# Side chains at the interface of a minibinder and a TonB domain

A tyrosine projects from a strand of the target, offering a binder both an aromatic ring to lean against and a hydroxyl to hydrogen-bond with. Around it lie basic side chains and stretches of nonpolar surface. The target is a TonB C-terminal domain-containing protein from Flavobacterium, and its partner is an 86-residue minibinder.

Target sequence: MKNFLLLVVLFFAIQLGYGQEKTTHPNQNSLYNSAGIDVKPDFPGGIKEFHKYIAKNYITPREAKEIKGKVYVTFVVEIDGTLTNIKVLRDIGFGTGKEAIRVLEQSPKWIPGQKKGMQVRTLFSLPISINGF

Starting binder sequence: DDDDENYMYEILEANVDGYTYRVYLTKNGIELEITKGDEVIIIQQYDDKPKDVAYVDGKEYTNKEGEKIIDLIFDVVDIQEEKLLQ

Co-folded model of the target and the binder:
């Protein structure tokens, strides 16, 4: 009897949002995915300017100049706009992934994402098209 | 200590034909979770395996089949980029 009532009280406390005292305030050390934020990070001038940056600065490795494909990358857009934890998820070989990392390390600062009006660290991923259009 | 080492970061989510596709970056690779109702399919690629090796609910697929299965993961990533261009 007492144990059942205790379980019911605990259930209702959870149900009534007892954890609403816990802050839902974005933590600046937390890492958010792009689907869970209010404003996505962006390259200055938008994704089309990012494509232009890649086209200007990406040096296609010699062995890859006849190959069309995509290099898939993920990285963290930090609150200060720098890119960190750059990882190649898939490439087409021949150093295409390594070159993608180099170009992203040289990137202008991005505009950070936002959640609830605060800038947050955002995990972001993009394909980089090689030789193609 | 392994709870700190097994963090999964959801990089994106897509909904297509009533299926939910979630792509996760894990410590050891990349994972695609496909769900509909109670049905769950887990597709994994590991950093320490060849690029044409995939796992579907723990079963290993290699060569052409493995490559096609891994293509599903990156098809979901492509959907995200297409949305950014809209």
């Amino acid at each position: 009897m007492k144990n059942f009532l205790l379980l019911v009280v605990l259930f209702f406390a959870i149900q009534l949002g007892y954890g609403q005292e816990k802050t839902t305030h974005p933590n600046q050390n937390s890492l958010y995915n792009s689907a869970g934020i209010d404003v996505k990070p962006d390259f200055p001038g938008g994704i089309k300017e990012f494509h232009k940056y890649i086209a200007k600065n990406y040096i296609t490795p010699r062995e890859a100049k006849e190959i069309k494909g995509k290099v898939y990358v993920t990285f963290v857009v930090e609150i200060d706009g720098t890119l960190t934890n750059i990882k190649v998820l898939r490439d087409i070989g021949f150093g295409t992934g390594k070159e993608a990392i180099r170009v992203l390390e040289q990137s202008p600062k991005w505009i950070p994402g936002q959640k609830k009006g605060m800038q947050v660290r955002t995990l972001f991923s993009l394909p980089i098209s090689i030789n193609g259009f | 200590d392994d709870d700190d080492e097994n963090y999964m970061y959801e990089i994106l989510e897509a909904n297509v034909d009533g299926y939910t596709y979630r792509v996760y970056l894990t410590k050891n690779g990349i994972e695609l979770e496909i769900t509909k109702g109670d049905e769950v399919i887990i597709i994994q690629q590991y950093d320490d395996k060849p690029k044409d090796v995939a796992y579907v609910d723990g079963k290993e697929y290699t060569n052409k089949e493995g490559e096609k299965i891994i293509d599903l993961i990156f098809d979901v990533v492509d959907i995200q980029e297409e949305k950014l261009l809209q």

That tyrosine is the target's Tyr72. The binder's first helix lies across it, while its first strand reaches the target's Leu31, Asn33 and Leu123. Every mutation is made in the binder, and each mutant is built on and compared with the reference, meaning the best design so far. All structures and binding outcomes here are predictions, with no affinity measurements behind them.

## Gln80Met

What happens when Gln80, in the first helix, becomes methionine? Predicted affinity is lower, and the starting design remains the reference. Glutamine hydrogen-bonds to the target's Ser34 and to the backbone of its Ser125. Methionine has a similar reach but no amide, so losing those bonds is a plausible cause, although the mutant cannot be placed reliably on the target.

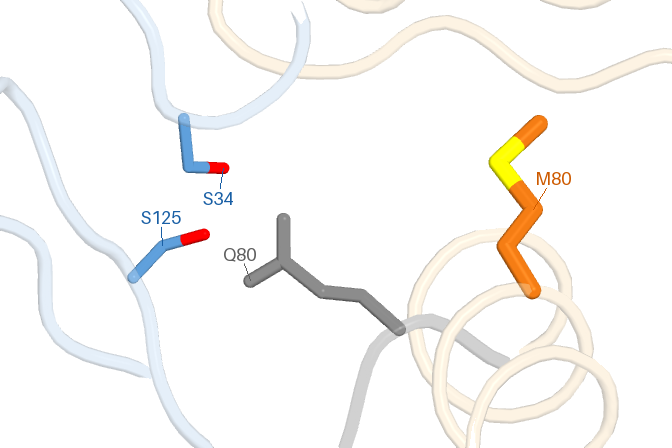
Gln80Met is overlaid on the earlier pose, with the old side chain in gray, the new one in orange, and target Ser34 and Ser125 in blue. Dashes in these pictures mark polar contacts in a single prediction; the discussion ignores those that don't recur across predictions.

## Ile70Val and Asp78Glu

How does the helix respond to Ile70Val with Asp78Glu? The mutant is predicted to bind more weakly and is set aside. Ile70 only grazes target Arg90, whereas Asp78 forms a salt bridge with target Lys70 and both rests against and hydrogen-bonds to Tyr72. Glutamate's extra carbon may misplace the charge, but with paired mutations and an uncertain structure, that is only an inference.

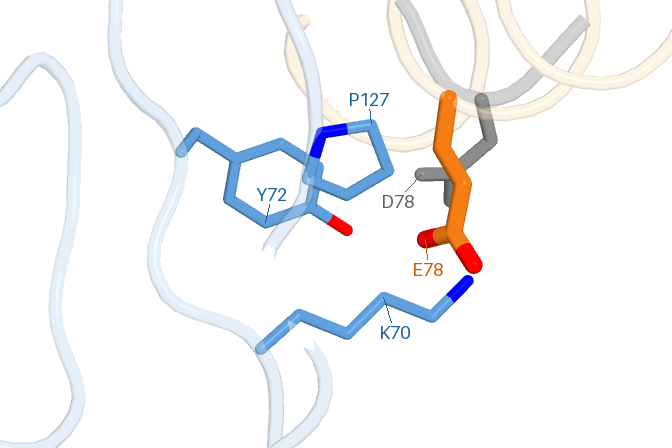
Asp78Glu is overlaid on the earlier pose beside target Lys70, Tyr72 and Pro127.

## Glu81Trp

What does tryptophan do in place of the helix's Glu81? Predicted affinity is essentially unchanged, so the reference stands. Glutamate hydrogen-bonds to target His51 and touches Pro127. Tryptophan gives up that bond and, as the binder resettles, meets the target's Ile47, Phe50, Phe124, Leu126 and Pro127. The added nonpolar contact may be offset by the lost bond or the cost of fitting so large a ring.

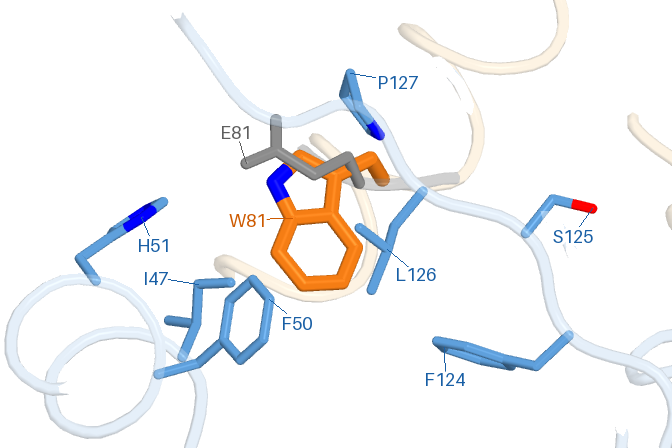
Glu81Trp is shown among target Ile47, Phe50, His51, Phe124, Leu126 and Pro127.

## Glu10Asp and Glu67Leu

What follows from Glu10Asp in the first strand and Glu67Leu in the helix? Computed binding stays about level, and neither is kept. Aspartate remains against target Asn33 and adds a hydrogen bond to it, while position 67 merely brushes target Arg90 with either side chain. The binder moves and its Tyr9 leaves target Leu123, so small gains and losses may cancel.

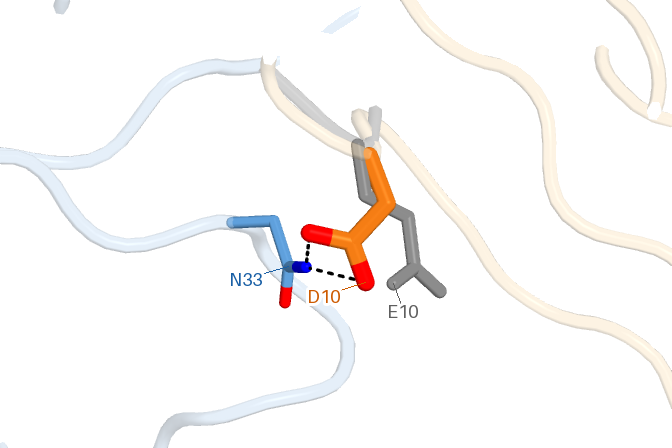
Glu10Asp appears next to target Asn33.

## Glu81Tyr

And if Glu81 becomes tyrosine? This mutant is predicted to bind more tightly and becomes the reference. The hydrogen bond to target His51 goes, and in an adjusted pose the ring lies against the target's Ile47 and Leu126 as well as Pro127. This nonpolar patch probably suits a ring better than a charge. Since tryptophan touches more without gaining, fit seems to matter more than bulk.

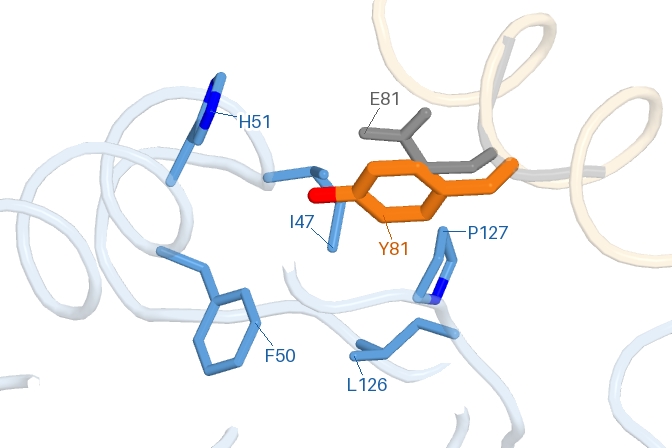
Glu81Tyr is drawn with target Ile47, Phe50, His51, Leu126 and Pro127.

## Glu10Ala and Tyr81Val

What comes of the smaller side chains in Glu10Ala and Tyr81Val? Predicted affinity is much lower, and Glu10 and Tyr81 stay. In the reference, Glu10 lies against target Asn33 with a backbone hydrogen bond, and Tyr81 covers the nonpolar patch. Valine is probably too short to replace the ring and is a poor helix former, but no dependable structure emerges, and alanine may share the blame.

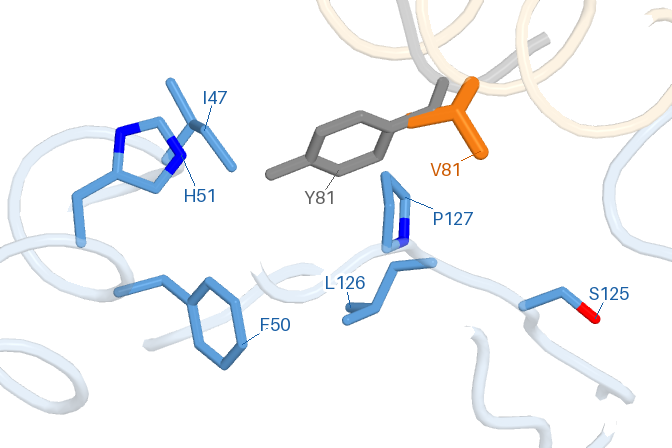
Tyr81Val is shown near target Ile47, Phe50, His51, Leu126 and Pro127.

## Lys68Ile and Asp78Arg

How do the helix mutations Lys68Ile and Asp78Arg fare together? The pair is computed to be unfavorable and is dropped. Isoleucine loses the contact Lys68 makes with target Phe4. Arginine still lies against target Lys70 and Tyr72, but without aspartate's salt bridge or hydrogen bond. Positive charge beside a lysine is a likely liability, even though the repositioned binder brings its Leu84 to target Lys40.

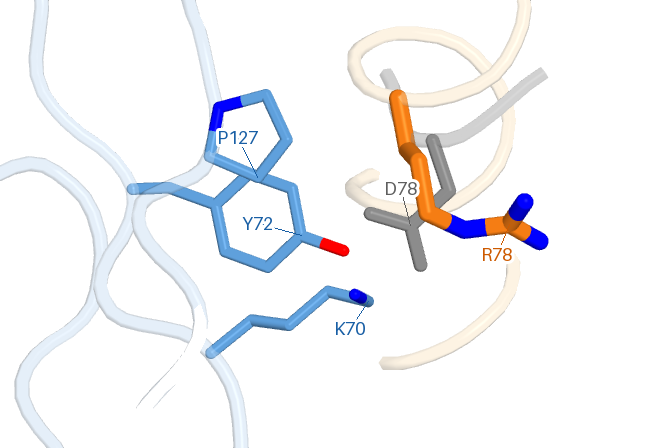
Asp78Arg is seen with target Lys70, Tyr72 and Pro127.

## Ile41Val

Does shortening Ile41 to valine, in the fourth strand, make a difference? The mutant is predicted to bind about as tightly, and isoleucine is retained. Ile41 touches target Phe12, while valine has no consistent partner once the binder shifts. That contact, outside the main site, appears to contribute little.

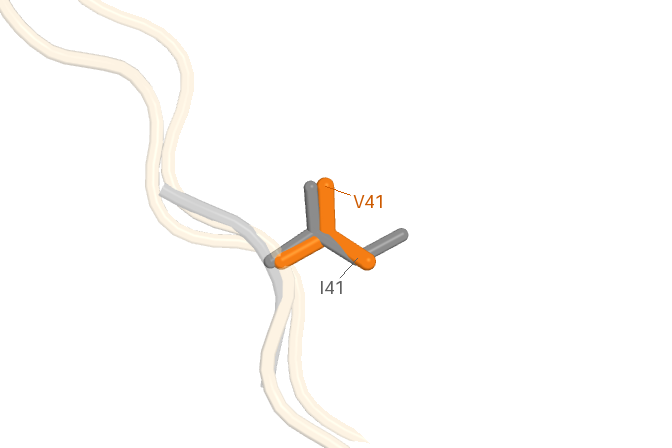
Ile41Val is shown with no target residue near enough to draw.

## Tyr24Gln

What about glutamine for Tyr24 in the second strand? There is no clear change in predicted affinity, and the reference holds. Tyrosine makes no lasting contact with the target, and glutamine only skims target Lys22 in an altered pose. The position seems peripheral to binding.

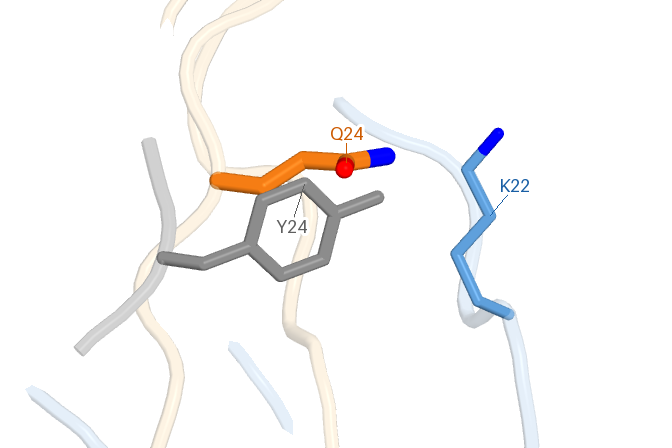
Tyr24Gln appears beside target Lys22.

## Asp2Leu and Val77Ile

What results from Asp2Leu in the opening loop and Val77Ile in the helix? Predicted affinity is higher, and both enter the reference. Where Asp2 has no regular partner, leucine settles on target Leu31, and as the binder adjusts, its Asp1 gains a salt bridge to target Arg121. Isoleucine keeps valine's contacts with target Tyr72 and Leu126, perhaps filling the space more snugly. Either mutation, or both, could be responsible.

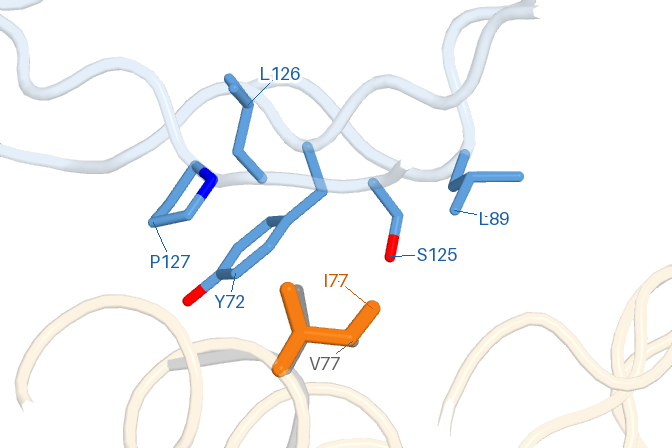
Val77Ile is drawn with target Tyr72, Leu89, Ser125, Leu126 and Pro127.

## Ile30Leu

Does it matter where the side chain branches at Ile30, in the third strand? With leucine there, computed affinity is much the same, and the mutation is not adopted. A glancing contact with target Leu89 becomes a firmer one, but the binder moves and its Glu10 loses the backbone hydrogen bond to target Asn33. The effects may balance.

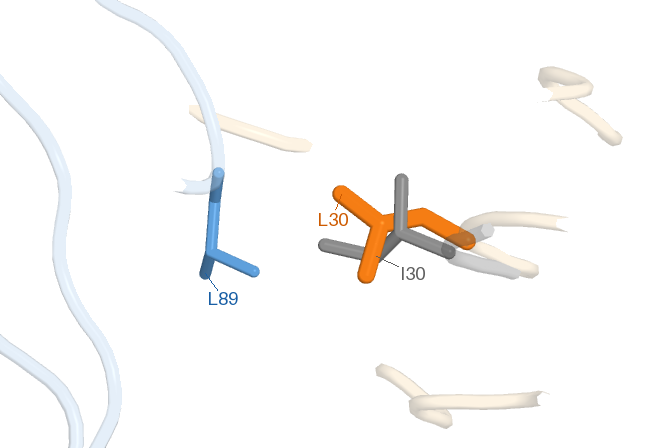
Ile30Leu is shown next to target Leu89.

## Ile77Tyr

How does a tyrosine serve in place of Ile77? The mutant is predicted to bind more weakly, so isoleucine stays. Tyrosine keeps the target's Tyr72 and Leu126, adds Ser125 and Pro127, and hydrogen-bonds to that serine. Elsewhere, binder Asp1 loses its salt bridge to target Arg121, and binder Leu25 trades target Lys87 for Leu123. Making room for the ring may cost more across the interface than it earns locally.

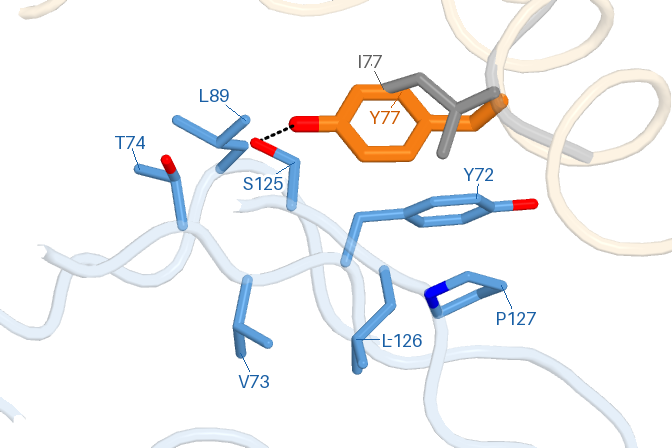
Ile77Tyr is seen among target Tyr72, Leu89, Ser125, Leu126 and Pro127.

## Glu10Leu and Tyr81Glu

What if Glu10Leu comes with Tyr81Glu, which restores the starting residue there? The combination is computed to be unfavorable, and the reference is unchanged. Leucine still touches target Asn33, though the backbone hydrogen bond is gone. Glu81 regains its bond to target His51 and stays by Pro127, but leaves Ile47 and Leu126. Given the earlier result for Glu81Tyr, the missing ring is the likelier cause.

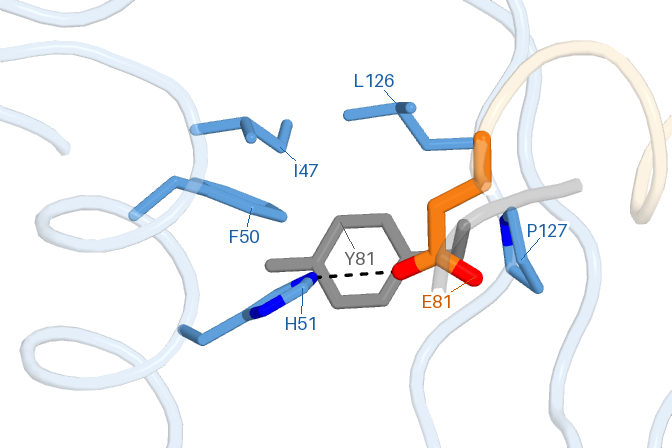
Tyr81Glu appears with target Ile47, Phe50, His51, Leu126 and Pro127.

## Glu10Leu

What does Glu10Leu do alone? Predicted affinity hardly moves, and glutamate remains. The binder resettles, with leucine again against target Asn33 and again without the backbone hydrogen bond. That bond therefore seems dispensable, which points to Tyr81Glu as the source of the preceding loss.

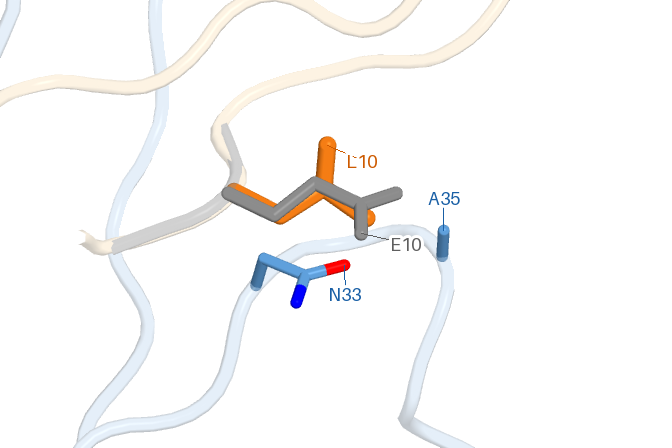
Glu10Leu is drawn beside target Asn33 and Ala35.

## Ile11Asn and Asp78Leu

What happens when Ile11Asn makes the first strand more polar and Asp78Leu makes the helix less so? The mutant is predicted to bind far more weakly and is discarded. The binder sits differently, with position 11 leaving target Leu123 for Asn33. Leu78 has only faint contact with target Lys70, Tyr72 and Pro127, and cannot make aspartate's polar bonds. Both strand and helix probably lose a foothold, though their shares cannot be separated.

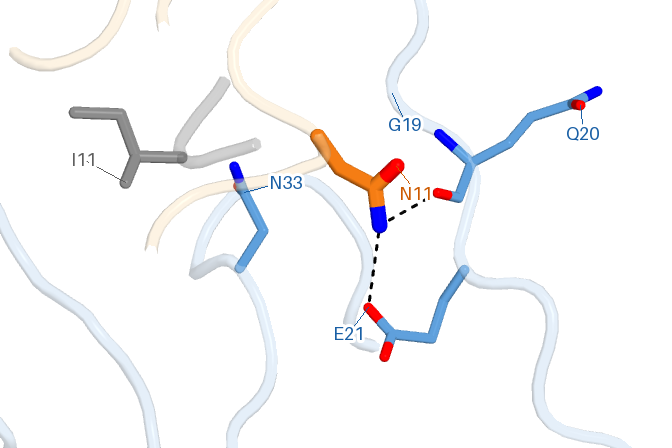
Ile11Asn is shown with target Gly19, Gln20, Glu21 and Asn33.

## Leu12Ala and Val40Glu

What is the effect of Leu12Ala in the first strand with Val40Glu in the fourth? The pair is computed to be favorable, making this the reference. Leu12 grazes target Ser34 and Ser125, alanine only Ser125, and position 40 has no persistent target contact either way. Binder Ile11, however, now lies against target Ser125 and forms a backbone hydrogen bond with it. A smaller neighbor may let the strand draw closer, although Val40Glu could also contribute.

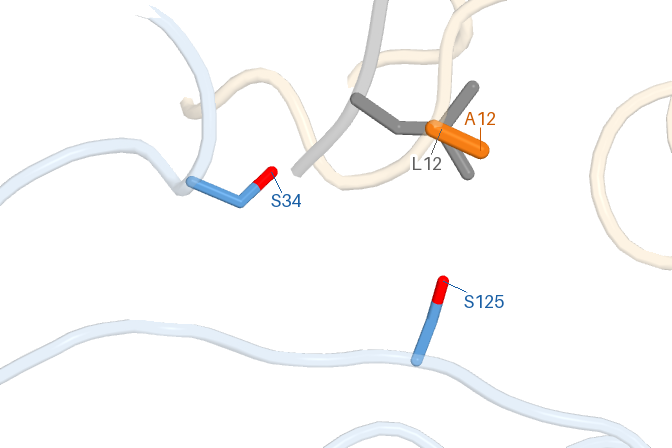
Leu12Ala is seen near target Ser34 and Ser125.

## Glu10Asp and Tyr81Phe

How do Glu10Asp and Tyr81Phe, each a small trim, affect binding? Predicted affinity is lower, and neither is carried forward. Local contacts do not explain it: aspartate keeps target Asn33, and phenylalanine keeps target Ile47, Leu126 and Pro127. But the binder shifts: its Asp78 loses packing against target Lys70, its Leu85 leaves target Lys48, and its Leu84 swaps target Ile47 for Lys40. Tyrosine's hydroxyl may help seat the helix, though this pair does not isolate it.

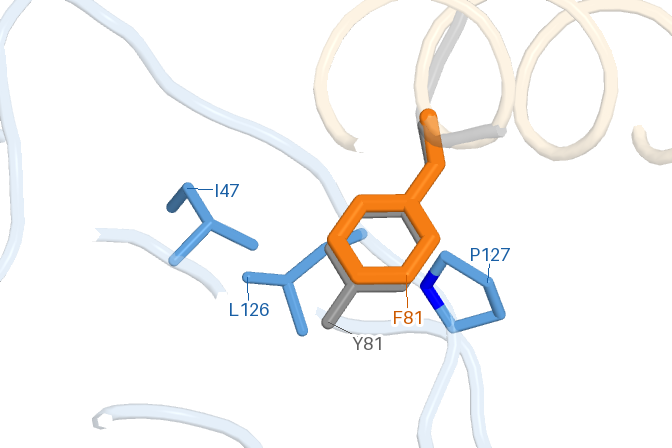
Tyr81Phe appears against target Ile47, Leu126 and Pro127.

## Leu2His and Phe74Ile

Where do Leu2His in the loop and Phe74Ile in the helix lead? The mutant is predicted to bind much more weakly, leaving the reference in place. Histidine loses leucine's contacts with target Leu31 and Asn85, and binder Asp1 parts from target Arg121. Phe74 spans the target's Tyr72, Leu89 and Arg90, whereas isoleucine misses Leu89. As the helix moves, binder Ile70 meets Arg90, but binder Asp78 no longer nestles against target Lys70. Lost nonpolar contact at either mutated position could account for the drop.

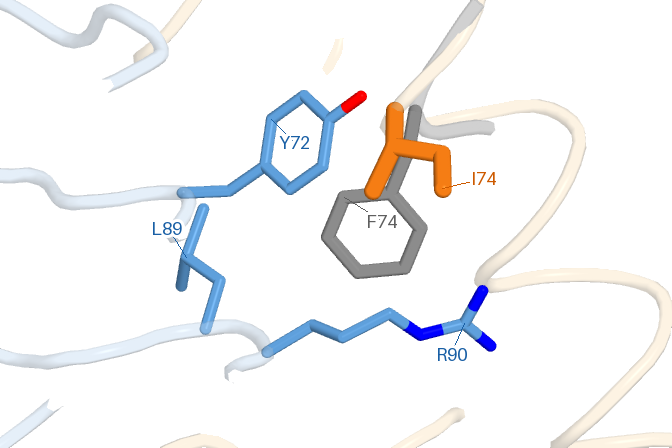
Phe74Ile is drawn with target Tyr72, Leu89 and Arg90.

## Glu10Gln and Ile77Trp

What does Glu10Gln bring together with Ile77Trp? The pair is computed to be strongly unfavorable and is not kept. Glutamine only brushes target Asn33 and Ala35, without the backbone hydrogen bond. Tryptophan spreads over the target's Tyr72, Val73, Thr74, Leu89 and Ser125 but leaves Leu126. The binder's Ile11, Leu84 and Leu85 lose packing against target Ser125, Ile47 and Lys48, respectively. As with Ile77Tyr, a bulky ring seems to disturb other contacts, though Glu10Gln may add to the loss.

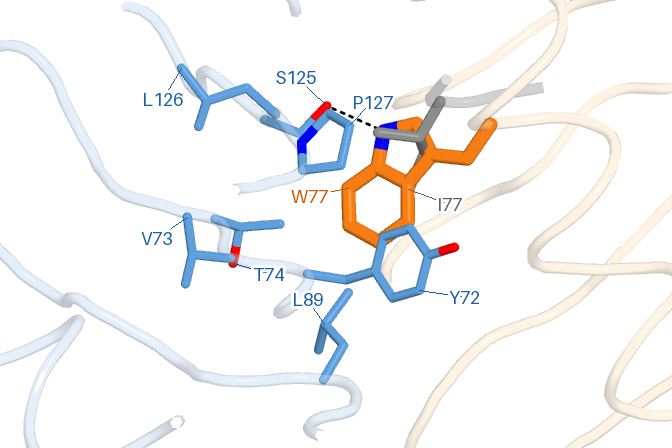
Ile77Trp is shown among target Tyr72, Val73, Thr74, Leu89, Ser125 and Leu126.

## What this target asks of a binder

The best design of the series carries Asp2Leu, Leu12Ala, Val40Glu, Val77Ile and Glu81Tyr. Its predicted affinity is much higher than that of the start, and its interface is modelled with confidence.

Final binder sequence: DLDDENYMYEIAEANVDGYTYRVYLTKNGIELEITKGDEEIIIQQYDDKPKDVAYVDGKEYTNKEGEKIIDLIFDVIDIQYEKLLQ

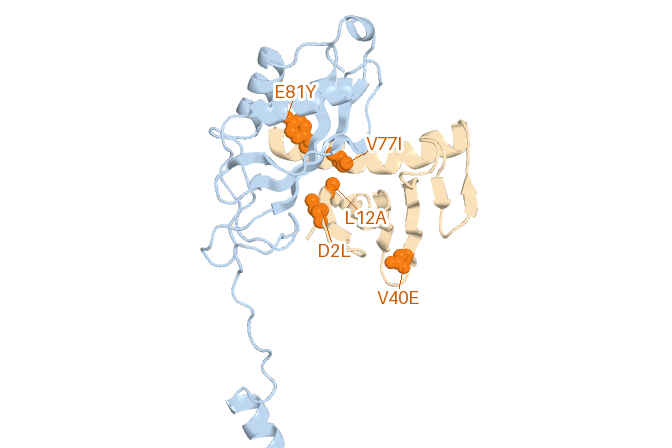
The whole final complex shows the target in pale blue and the binder in pale orange, with side chains that differ from the start as orange spheres.

The predictions favor a helix fitted closely around the target's Tyr72. On the binder, this means an aromatic Phe74 reaching target Leu89 and Arg90, a compact aliphatic residue at 77, and a short acidic Asp78 bonding to target Lys70 and Tyr72, although the evidence for 74 and 78 comes only from paired mutations. At binder position 81, tyrosine does best among the residues tried, covering the target's Ile47, Leu126 and Pro127. Binder Gln80 is preferred to methionine.

Beyond the helix, the favored binder sets Ile11 against target Leu123 and Ser125, with a small residue at 12, and rests Leu2 on target Leu31. Its Asp1, Asp47 and Asp71 pair with the target's Arg121, Lys87 and Arg90, respectively. Binder positions 10, 24, 30 and 41 tolerate at least some change.

The predictions argue against large rings at binder position 77, against lengthening, removing or reversing the acid at 78, and against small or charged residues at 81. They also give no reason to chase contact for its own sake, since a side chain that touches more of the target can unseat the rest of the interface.